# Nanobody substitutions against an NlpC/P60 domain protein

The target was an NlpC/P60 domain-containing protein from Mesorhizobium.

Target sequence: MNWAAPFVGIPDLSKGRSHAGADCWGLAMLVYREVKGLELPDYAAEYLSDRDHAEIGAIARREKAAARWRLVAEVKEFDLLLFVVARHDSHVGIHVGPGQMLHVVKDDHAKIGRYDAAPWAGRLVGAYRWVG

Starting nanobody, numbered sequentially along the chain: EVQLVESGGGVVQPGGSLRLSCAASGSISSFRIPAWYRQAPGKQRELVALIFSSGIRKSADSVKGRFTISRVNAKDTVYLQMNSLRPEDTALYYCYMLKVEDNDANEYWGQGTLVTVSS

Folding the sequences together gives this model.
């Protein structure tokens, strides 16, 4: 079993941070807490709605987030994959293995999907590693 | 290196109960998502139950309401309480723990303990 399987099926919930429901950032927070024993910053107070996912990406790329996250050329397990969905809309997945990520999209449930195929392959901005 | 040793398996009649134990040779406080898996003859290994550090539990649908996983960090031990046992629960039961160092996820498995449910 890979570490990602226990999280499959968690339903999408805007600003959710638990096994009962999570959005894309909340899912990353949950994984890091449960698997790595690390508490990621909760950016919930820094966005107004579930459609403000672009703010998560911008926060991750800002100087504050950049000091705690390193852009990496070669992805490893747990690295965060950042995608642009629309001009002000972004998405985060957690790297599981080659071409695979754990993520949750709006109105769906957490699942392991491909980031090297449509719709995600052309939208990847970068991979980011926690450095603390 | 931490070793995981299961115990508590045996032969039991349908409807009976068993408690499996998994003792670690070192501290389990740094391990994540302790779990029990099982493998029946000719079948693939399947997850039975797991427990998150938060205390939240997940279990296979086939055992829900009958099996309960728990951990006692002070004893470096994980348990599986199995009630209302059925013949289809017959399998080799494995303890599993995960240890993550940076970006390396390392799996630890016990040797397995056999549970046989038959009249």
């Amino acid at each position: 079993m890979n570490w990602a399987a226990p999280f499959v099926g968690i339903p999408d919930l805007s600003k959710g941070r638990s096994h009962a429901g999570a959005d894309c950032w909340g899912l990353a927070m949950l994984v890091y807490r449960e698997v790595k024993g690390l508490e990621l910053p909760d950016y919930a107070a820094e966005y107004l709605s579930d459609r403000d996912h672009a703010e998560i990406g911008a926060i991750a790329r800002r100087e504050k987030a950049a000091a705690r996250w390193r852009l990496v050329a070669e992805v490893k397990e747990f690295d965060l994959l950042l995608f642009v969905v629309a001009r002000h809309d972004s998405h985060v997945g957690i790297h599981v293995g080659p071409g695979q990520m754990l993520h949750v999209v709006k109105d769906d449930h957490a699942k392991i999907g491909r980031y090297d195929a449509a719709p995600w392959a052309g939208r990847l901005v970068g991979a980011y590693r926690w450095v603390g | 290196e931490v070793q995981l040793v299961e115990s508590g398996g045996g032969v039991v009649q349908p409807g009976g109960s068993l408690r499996l134990s998994c003792a670690a040779s070192g501290s389990i406080s740094s391990f994540r998502i302790p779990a029990w898996y099982r493998q029946a003859p000719g079948k693939q290994r399947e997850l039975v139950a797991l427990i998150f550090s938060s205390g939240i539990r997940k279990s296979a649908d086939s055992v829900k309401g009958r099996f309960t996983i728990s951990r006692v960090n002070a004893k470096d031990t994980v348990y599986l309480q199995m009630n209302s046992l059925r013949p289809e629960d017959t399998a080799l039961y494995y303890c599993y723990m995960l240890k993550v160092e940076d970006n390396d996820a390392n799996e630890y498995w016990g040797q397995g303990t056999l549970v046989t449910v038959s009249s």

All structures and binding outcomes described here came from computational prediction, not from measurement.

## CDR2 and the CDR3 loop

Round 1 combined S to M at position 54 with N to T at position 103, and came out far behind the starting design in the prediction. The binder's S54 had hydrogen bonded to target E34. Its N103 had rested against target K76 and hydrogen bonded to D79 and the E77 backbone. Methionine lacks serine's hydroxyl and threonine has less reach than asparagine, but the variant could not be placed reliably, and neither change could be singled out.

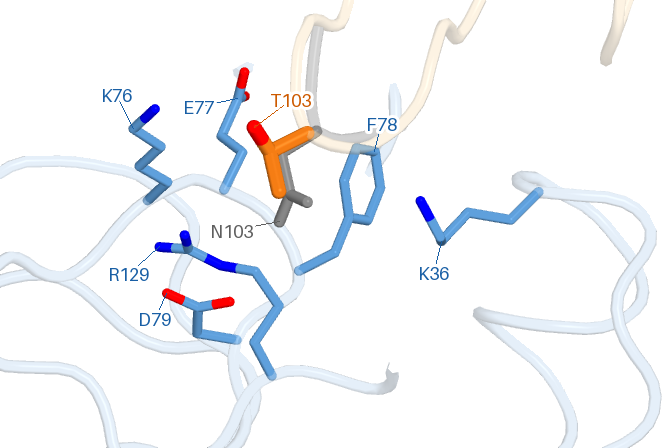
N to T at position 103 near target K76, E77 and D79, with the old side chain gray, the new one orange and target residues blue. Only one of the repeated predictions is pictured each time, with dashes for its possible hydrogen bonds; only those that persist from model to model count as bonds in the text.

Round 2, S to K at position 53, was expected to hurt binding. Serine had hydrogen bonded to target E34 through its side chain and backbone, whereas lysine only grazed it, and binder V100 lost contact with target V35. Despite the complementary charge, no salt bridge formed, suggesting that a long side chain fitted poorly here.

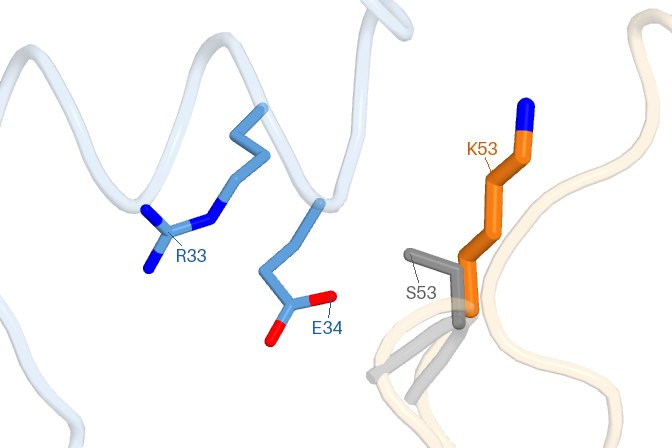
S to K at position 53, with target R33 and E34.

In round 3, F to L at position 52 came out about level in the prediction and was not kept. The aromatic ring had lain against target P6, F7, H19 and E34, while the smaller leucine reached only P6. Binder S53 and S54 also lost their hydrogen bonds to E34. New contacts may have compensated: binder I33 met target W3, binder K58 hydrogen bonded to H19, and binder N103 touched R129.

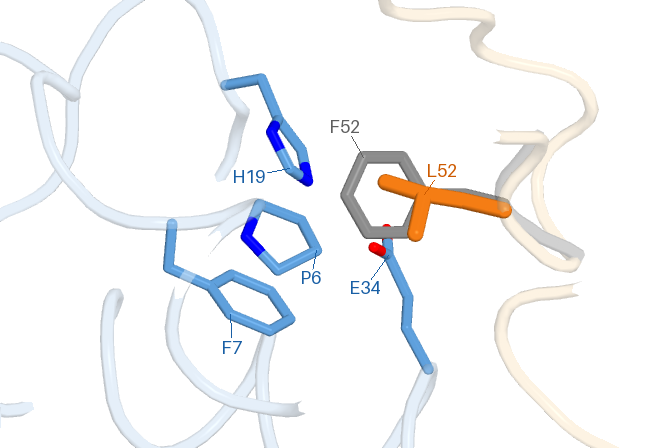
F to L at position 52, with target P6, F7, H19 and E34.

Round 4 changed D to E at position 102, which came out behind in the prediction. The longer acid preserved the hydrogen bond from the binder's backbone to target K36, and binder R32 gained one to the backbone of target V35. These contacts did not explain the setback.

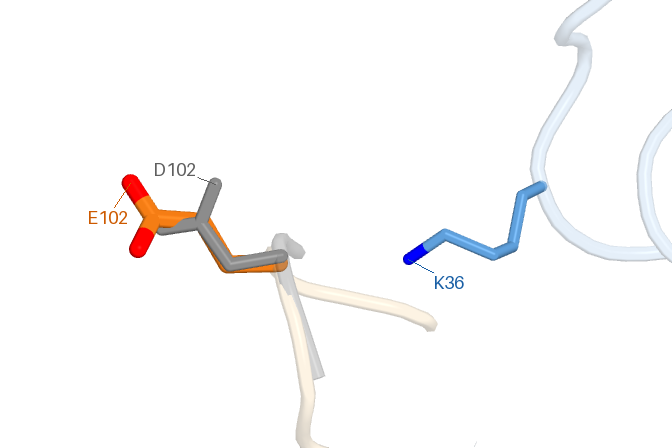
D to E at position 102, with target K36.

Round 5 paired Y to F at position 96 with N to L at position 103, and was expected to hurt considerably. Binder Y96 had leaned on target M1, which phenylalanine could in principle also do. Leucine, however, has no polar group to reproduce asparagine's hydrogen bonds to target E77 and D79. That was a plausible cause, though the paired changes and the lack of a dependable model left it unproven.

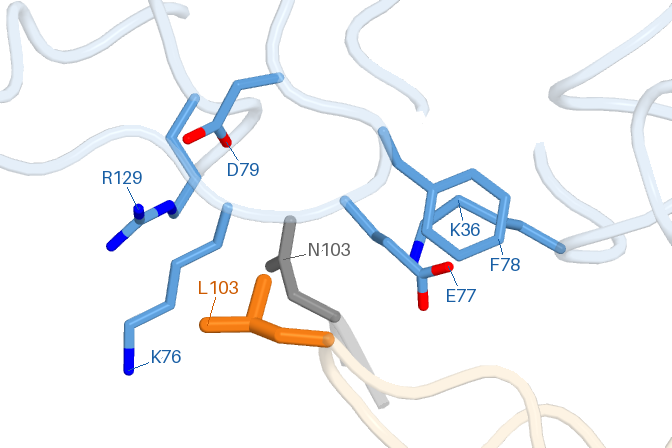
N to L at position 103, with target K76, E77, D79 and neighboring residues.

## The target's N-terminal segment and flanking contacts

In round 6, Y to S at position 96 and E to D at position 107 together came out ahead in the prediction, and this variant became the working design. Tyrosine had lain against target M1, and glutamate had brushed M1 and N2. Neither replacement touched the target consistently, so no new contact explained the gain. Smaller side chains may have eased crowding around M1, but their separate contributions were unknown.

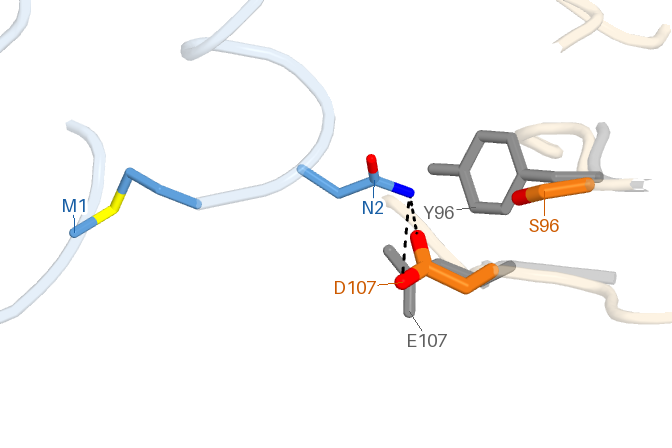
Y to S at position 96 and E to D at position 107, with target M1 and N2.

Round 7 introduced N to H at position 103 alone and fell behind the working design in the prediction. Histidine lay against target K76 and R129 but gave up the hydrogen bonds to D79 and the E77 backbone. Binder A105 gained a backbone hydrogen bond to E77 and binder D107 touched M1, which was not enough. Asparagine's compact amide apparently matched this polar site better than a ring did.

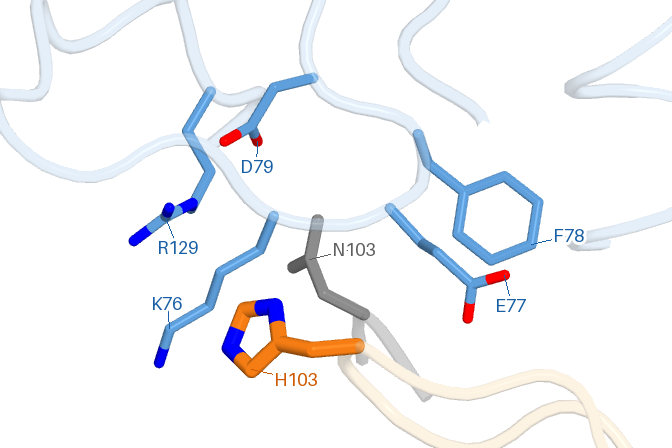
N to H at position 103, with target K76, E77, F78, D79 and R129.

The substitution in round 8, K to Y at position 58, was expected to hurt severely. Lysine had hydrogen bonded to the backbone of target P6, and the tyrosine variant gave no trustworthy arrangement. A rigid ring may have been unable to replace a flexible chain tipped with a hydrogen bond donor.

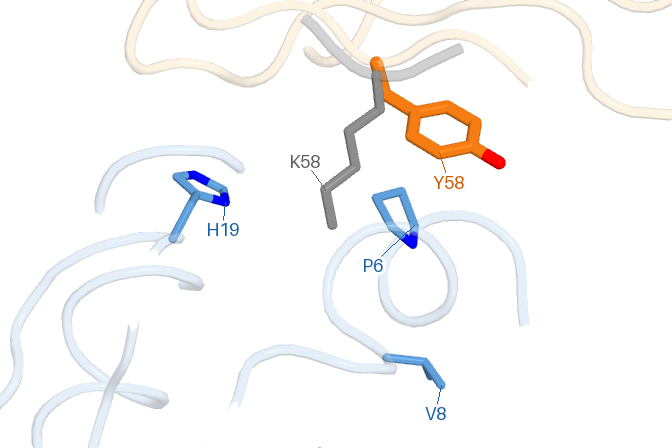
K to Y at position 58, laid onto the earlier design's pose near target P6, V8 and H19.

Round 9 joined R to F at position 32 with N to Q at position 103, and finished far behind in the prediction. Binder R32 had rested on target V35, while N103 had bonded to E77 and D79. Phenylalanine removed a positive charge, and glutamine carried the amide one carbon farther out. Either could have mattered, and the modelled complex was too uncertain to show new contacts.

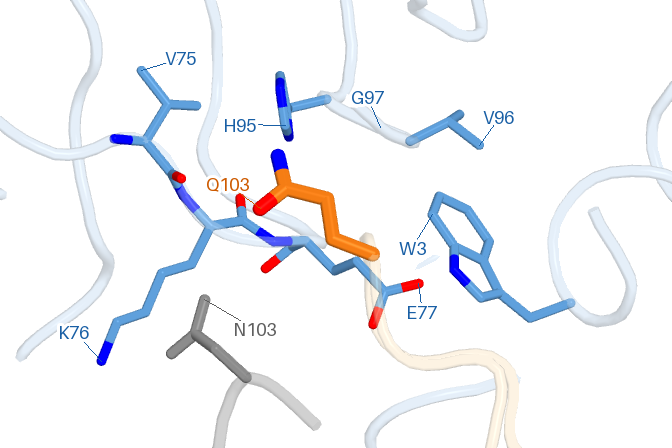
N to Q at position 103, laid onto the earlier design's pose near target W3, K76 and E77.

## CDR1 and the base of CDR3

Round 10, P to L at position 34 in CDR1, was expected to help and was carried into the working design alongside S96 and D107. Neither proline nor leucine made lasting contact with the target, but neighboring contacts changed. Binder R32 gained hydrogen bonds to the backbone of target R33 and E34, and binder I33 settled against target W3. Removing proline's backbone constraint may have let CDR1 seat more favorably. Binder S53 lost its hydrogen bonds to E34, so those appeared dispensable.

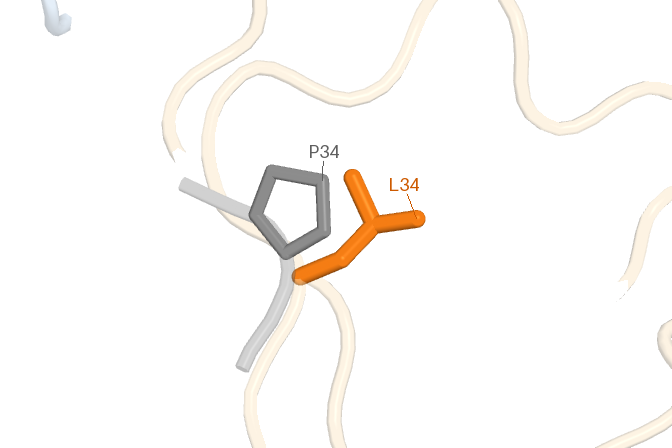
P to L at position 34, with no target residue close enough to be drawn.

Round 11 made S to A at position 96 and L to P at position 98, and the pair came out far behind in the prediction. Serine had only skimmed target M1, whereas leucine had packed against it. No reliable complex emerged. Proline could have distorted the strand leading into CDR3 as well as shrinking a hydrophobic contact, although its effect was not isolated.

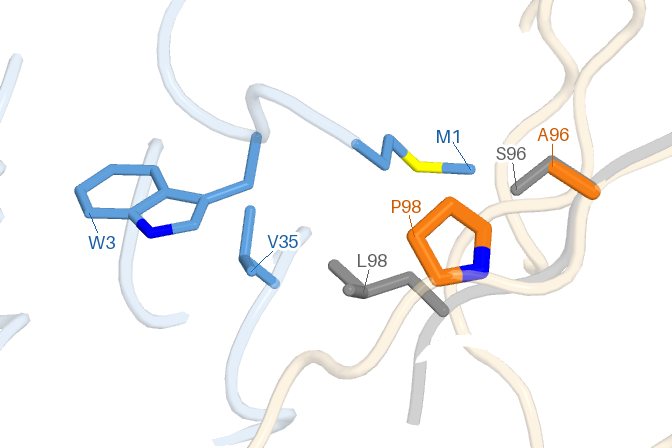
S to A at position 96 and L to P at position 98, laid onto the earlier design's pose near target M1, W3 and V35.

In round 12, S to Y at position 96 with N to G at position 103 was expected to hurt greatly. Tyrosine restored bulk beside target M1, and glycine removed the side chain that had bonded to target E77 and D79. The variant could not be positioned with confidence. Earlier designs had accommodated Y96, which cast suspicion on the glycine without settling the matter.

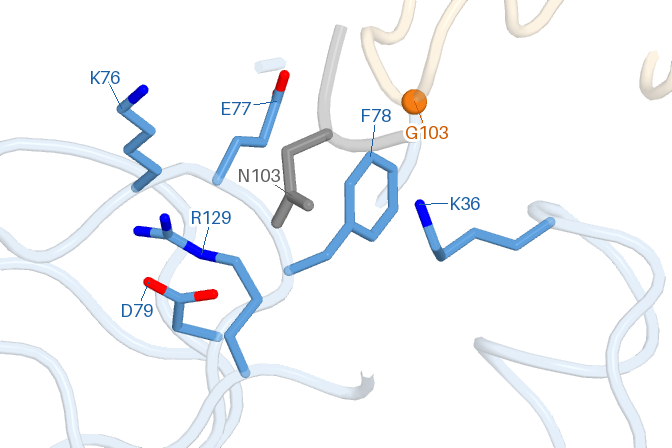
N to G at position 103, with target K76, E77, D79 and neighboring residues.

Round 13 changed L to T at position 98 and came out behind in the prediction. The shorter, more polar threonine no longer held target M1. Binder I33 and Y37 also lost contact with M1, and binder D107 lost the hydrogen bond it made to the M1 backbone in the working design. New hydrogen bonds from binder R32 to target V35 and binder A105 to target E77 did not make up for this. Leucine seemed to support a whole cluster around the methionine.

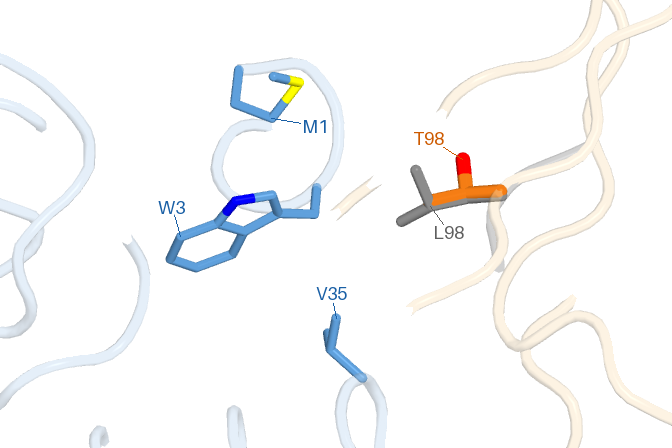
L to T at position 98, with target M1, W3 and V35.

D to H at position 107, in round 14, was expected to hurt. Histidine kept the hydrogen bond to the backbone of target M1 but lost aspartate's packing against that residue. Binder L98 and I33 also parted from M1, and I33 from target W3. The larger, mostly neutral ring may have unsettled the same cluster.

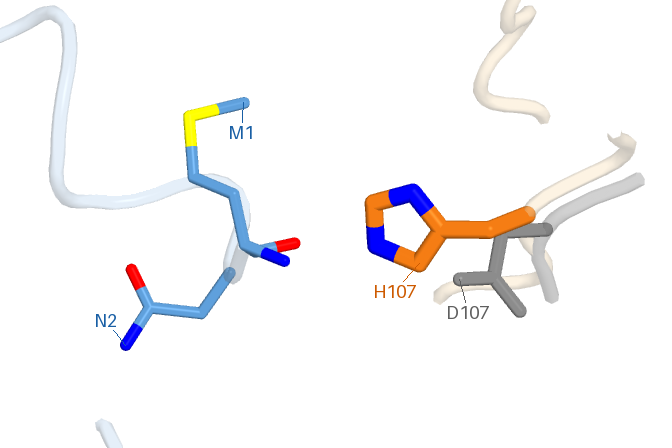
D to H at position 107, with target M1 and N2.

## The surfaces around target P6, M1 and E77

Round 15, K to D at position 58, came out behind in the prediction. In the working design, lysine lay along target P6 and H19 and hydrogen bonded to H19 and the P6 backbone. Aspartate only grazed P6. It is short and cannot donate a hydrogen bond to a backbone carbonyl, so this result, like the tyrosine one, suggested a need for a long, flexible donor.

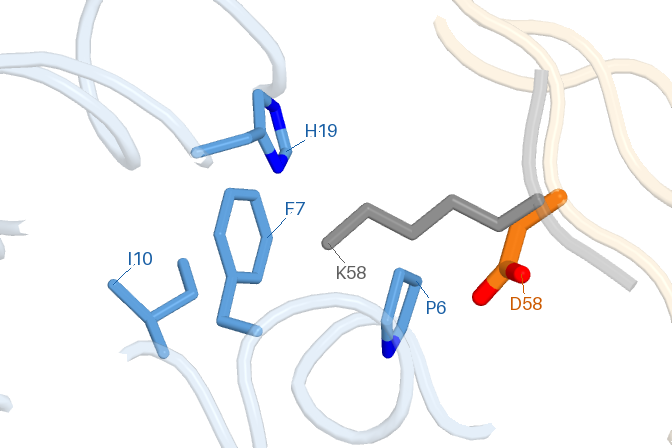
K to D at position 58, with target P6, F7, I10 and H19.

Round 16 combined S to L at position 96 with A to R at position 105, and was expected to hurt. Leucine made fuller contact with target M1 than serine had. Arginine gave up alanine's contact with target F78, instead touching W3 and E77, forming a salt bridge with E77 and hydrogen bonding to the M1 backbone. Binder N103 gained a hydrogen bond to target K36, but binder D102 lost its own, while binder I33 left W3 and binder K58 stopped packing on P6. The added bulk may have shifted the interface, with neither substitution separately accountable.

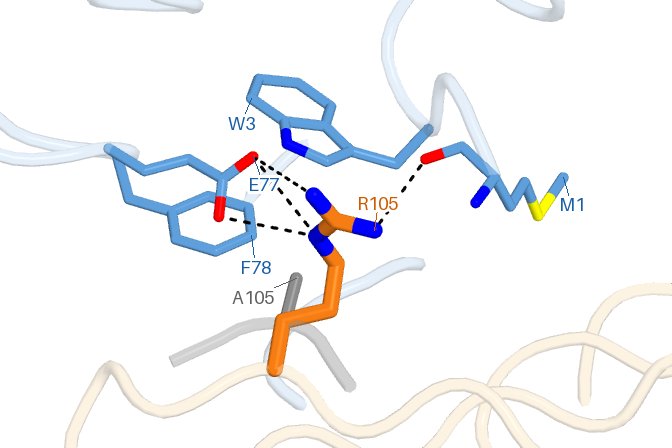
A to R at position 105, with target M1, W3, E77 and F78.

In round 17, S to Y at position 96 and L to K at position 98 came out far behind in the prediction. The light touch of serine and the close packing of leucine on target M1 gave way to a complex too uncertain to interpret. A charge in this hydrophobic cluster was a plausible liability, consistent with the threonine result, but tyrosine could have contributed.

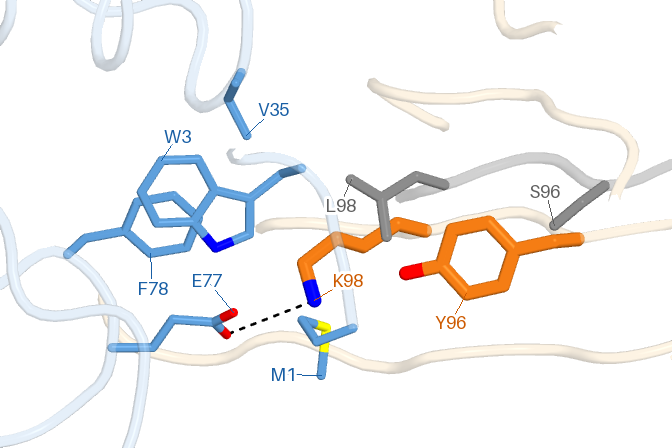
S to Y at position 96 and L to K at position 98, laid onto the earlier design's pose near target M1, W3 and V35.

## The resulting interface

The best design overall was that of round 10, carrying P to L at position 34, Y to S at position 96 and E to D at position 107. It came out far ahead of the starting nanobody in the prediction, and its interface was modelled with moderate confidence.

Final sequence: EVQLVESGGGVVQPGGSLRLSCAASGSISSFRILAWYRQAPGKQRELVALIFSSGIRKSADSVKGRFTISRVNAKDTVYLQMNSLRPEDTALYYCSMLKVEDNDANDYWGQGTLVTVSS

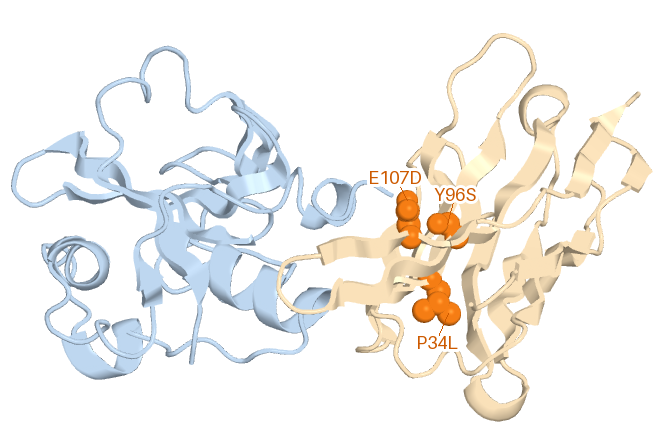
The whole final complex, with the target pale blue, the binder pale orange and side chains that differ from the start as orange spheres.

Around target M1, the predictions favored a largely hydrophobic cradle of binder I33, Y37, L98 and W109, with D107 bonding to the M1 backbone. Leucine was preferred to threonine at position 98, and aspartate to histidine at 107. The small S96 was favored only as part of a pair with D107.

At target P6 and H19, they favored the long, flexible donor K58, beside hydrophobic binder residues L50, F52 and I56, although leucine was tolerated at 52. Along the target helix from R33 to K36, they favored a small residue at binder position 53 and aspartate at 102, with binder R32 and S54 supplying hydrogen bonds. Leucine in place of proline at binder position 34 appeared to help indirectly.

At target K76 to D79, they favored the short amide of N103, with binder V100 and A105 against target F78. Every variant that replaced N103 fell behind, though only histidine was tested alone. The predictions argued against disturbing that asparagine, replacing K58 with a ring or an acid, putting a polar residue at 98, or pursuing new charge pairs at the expense of existing packing.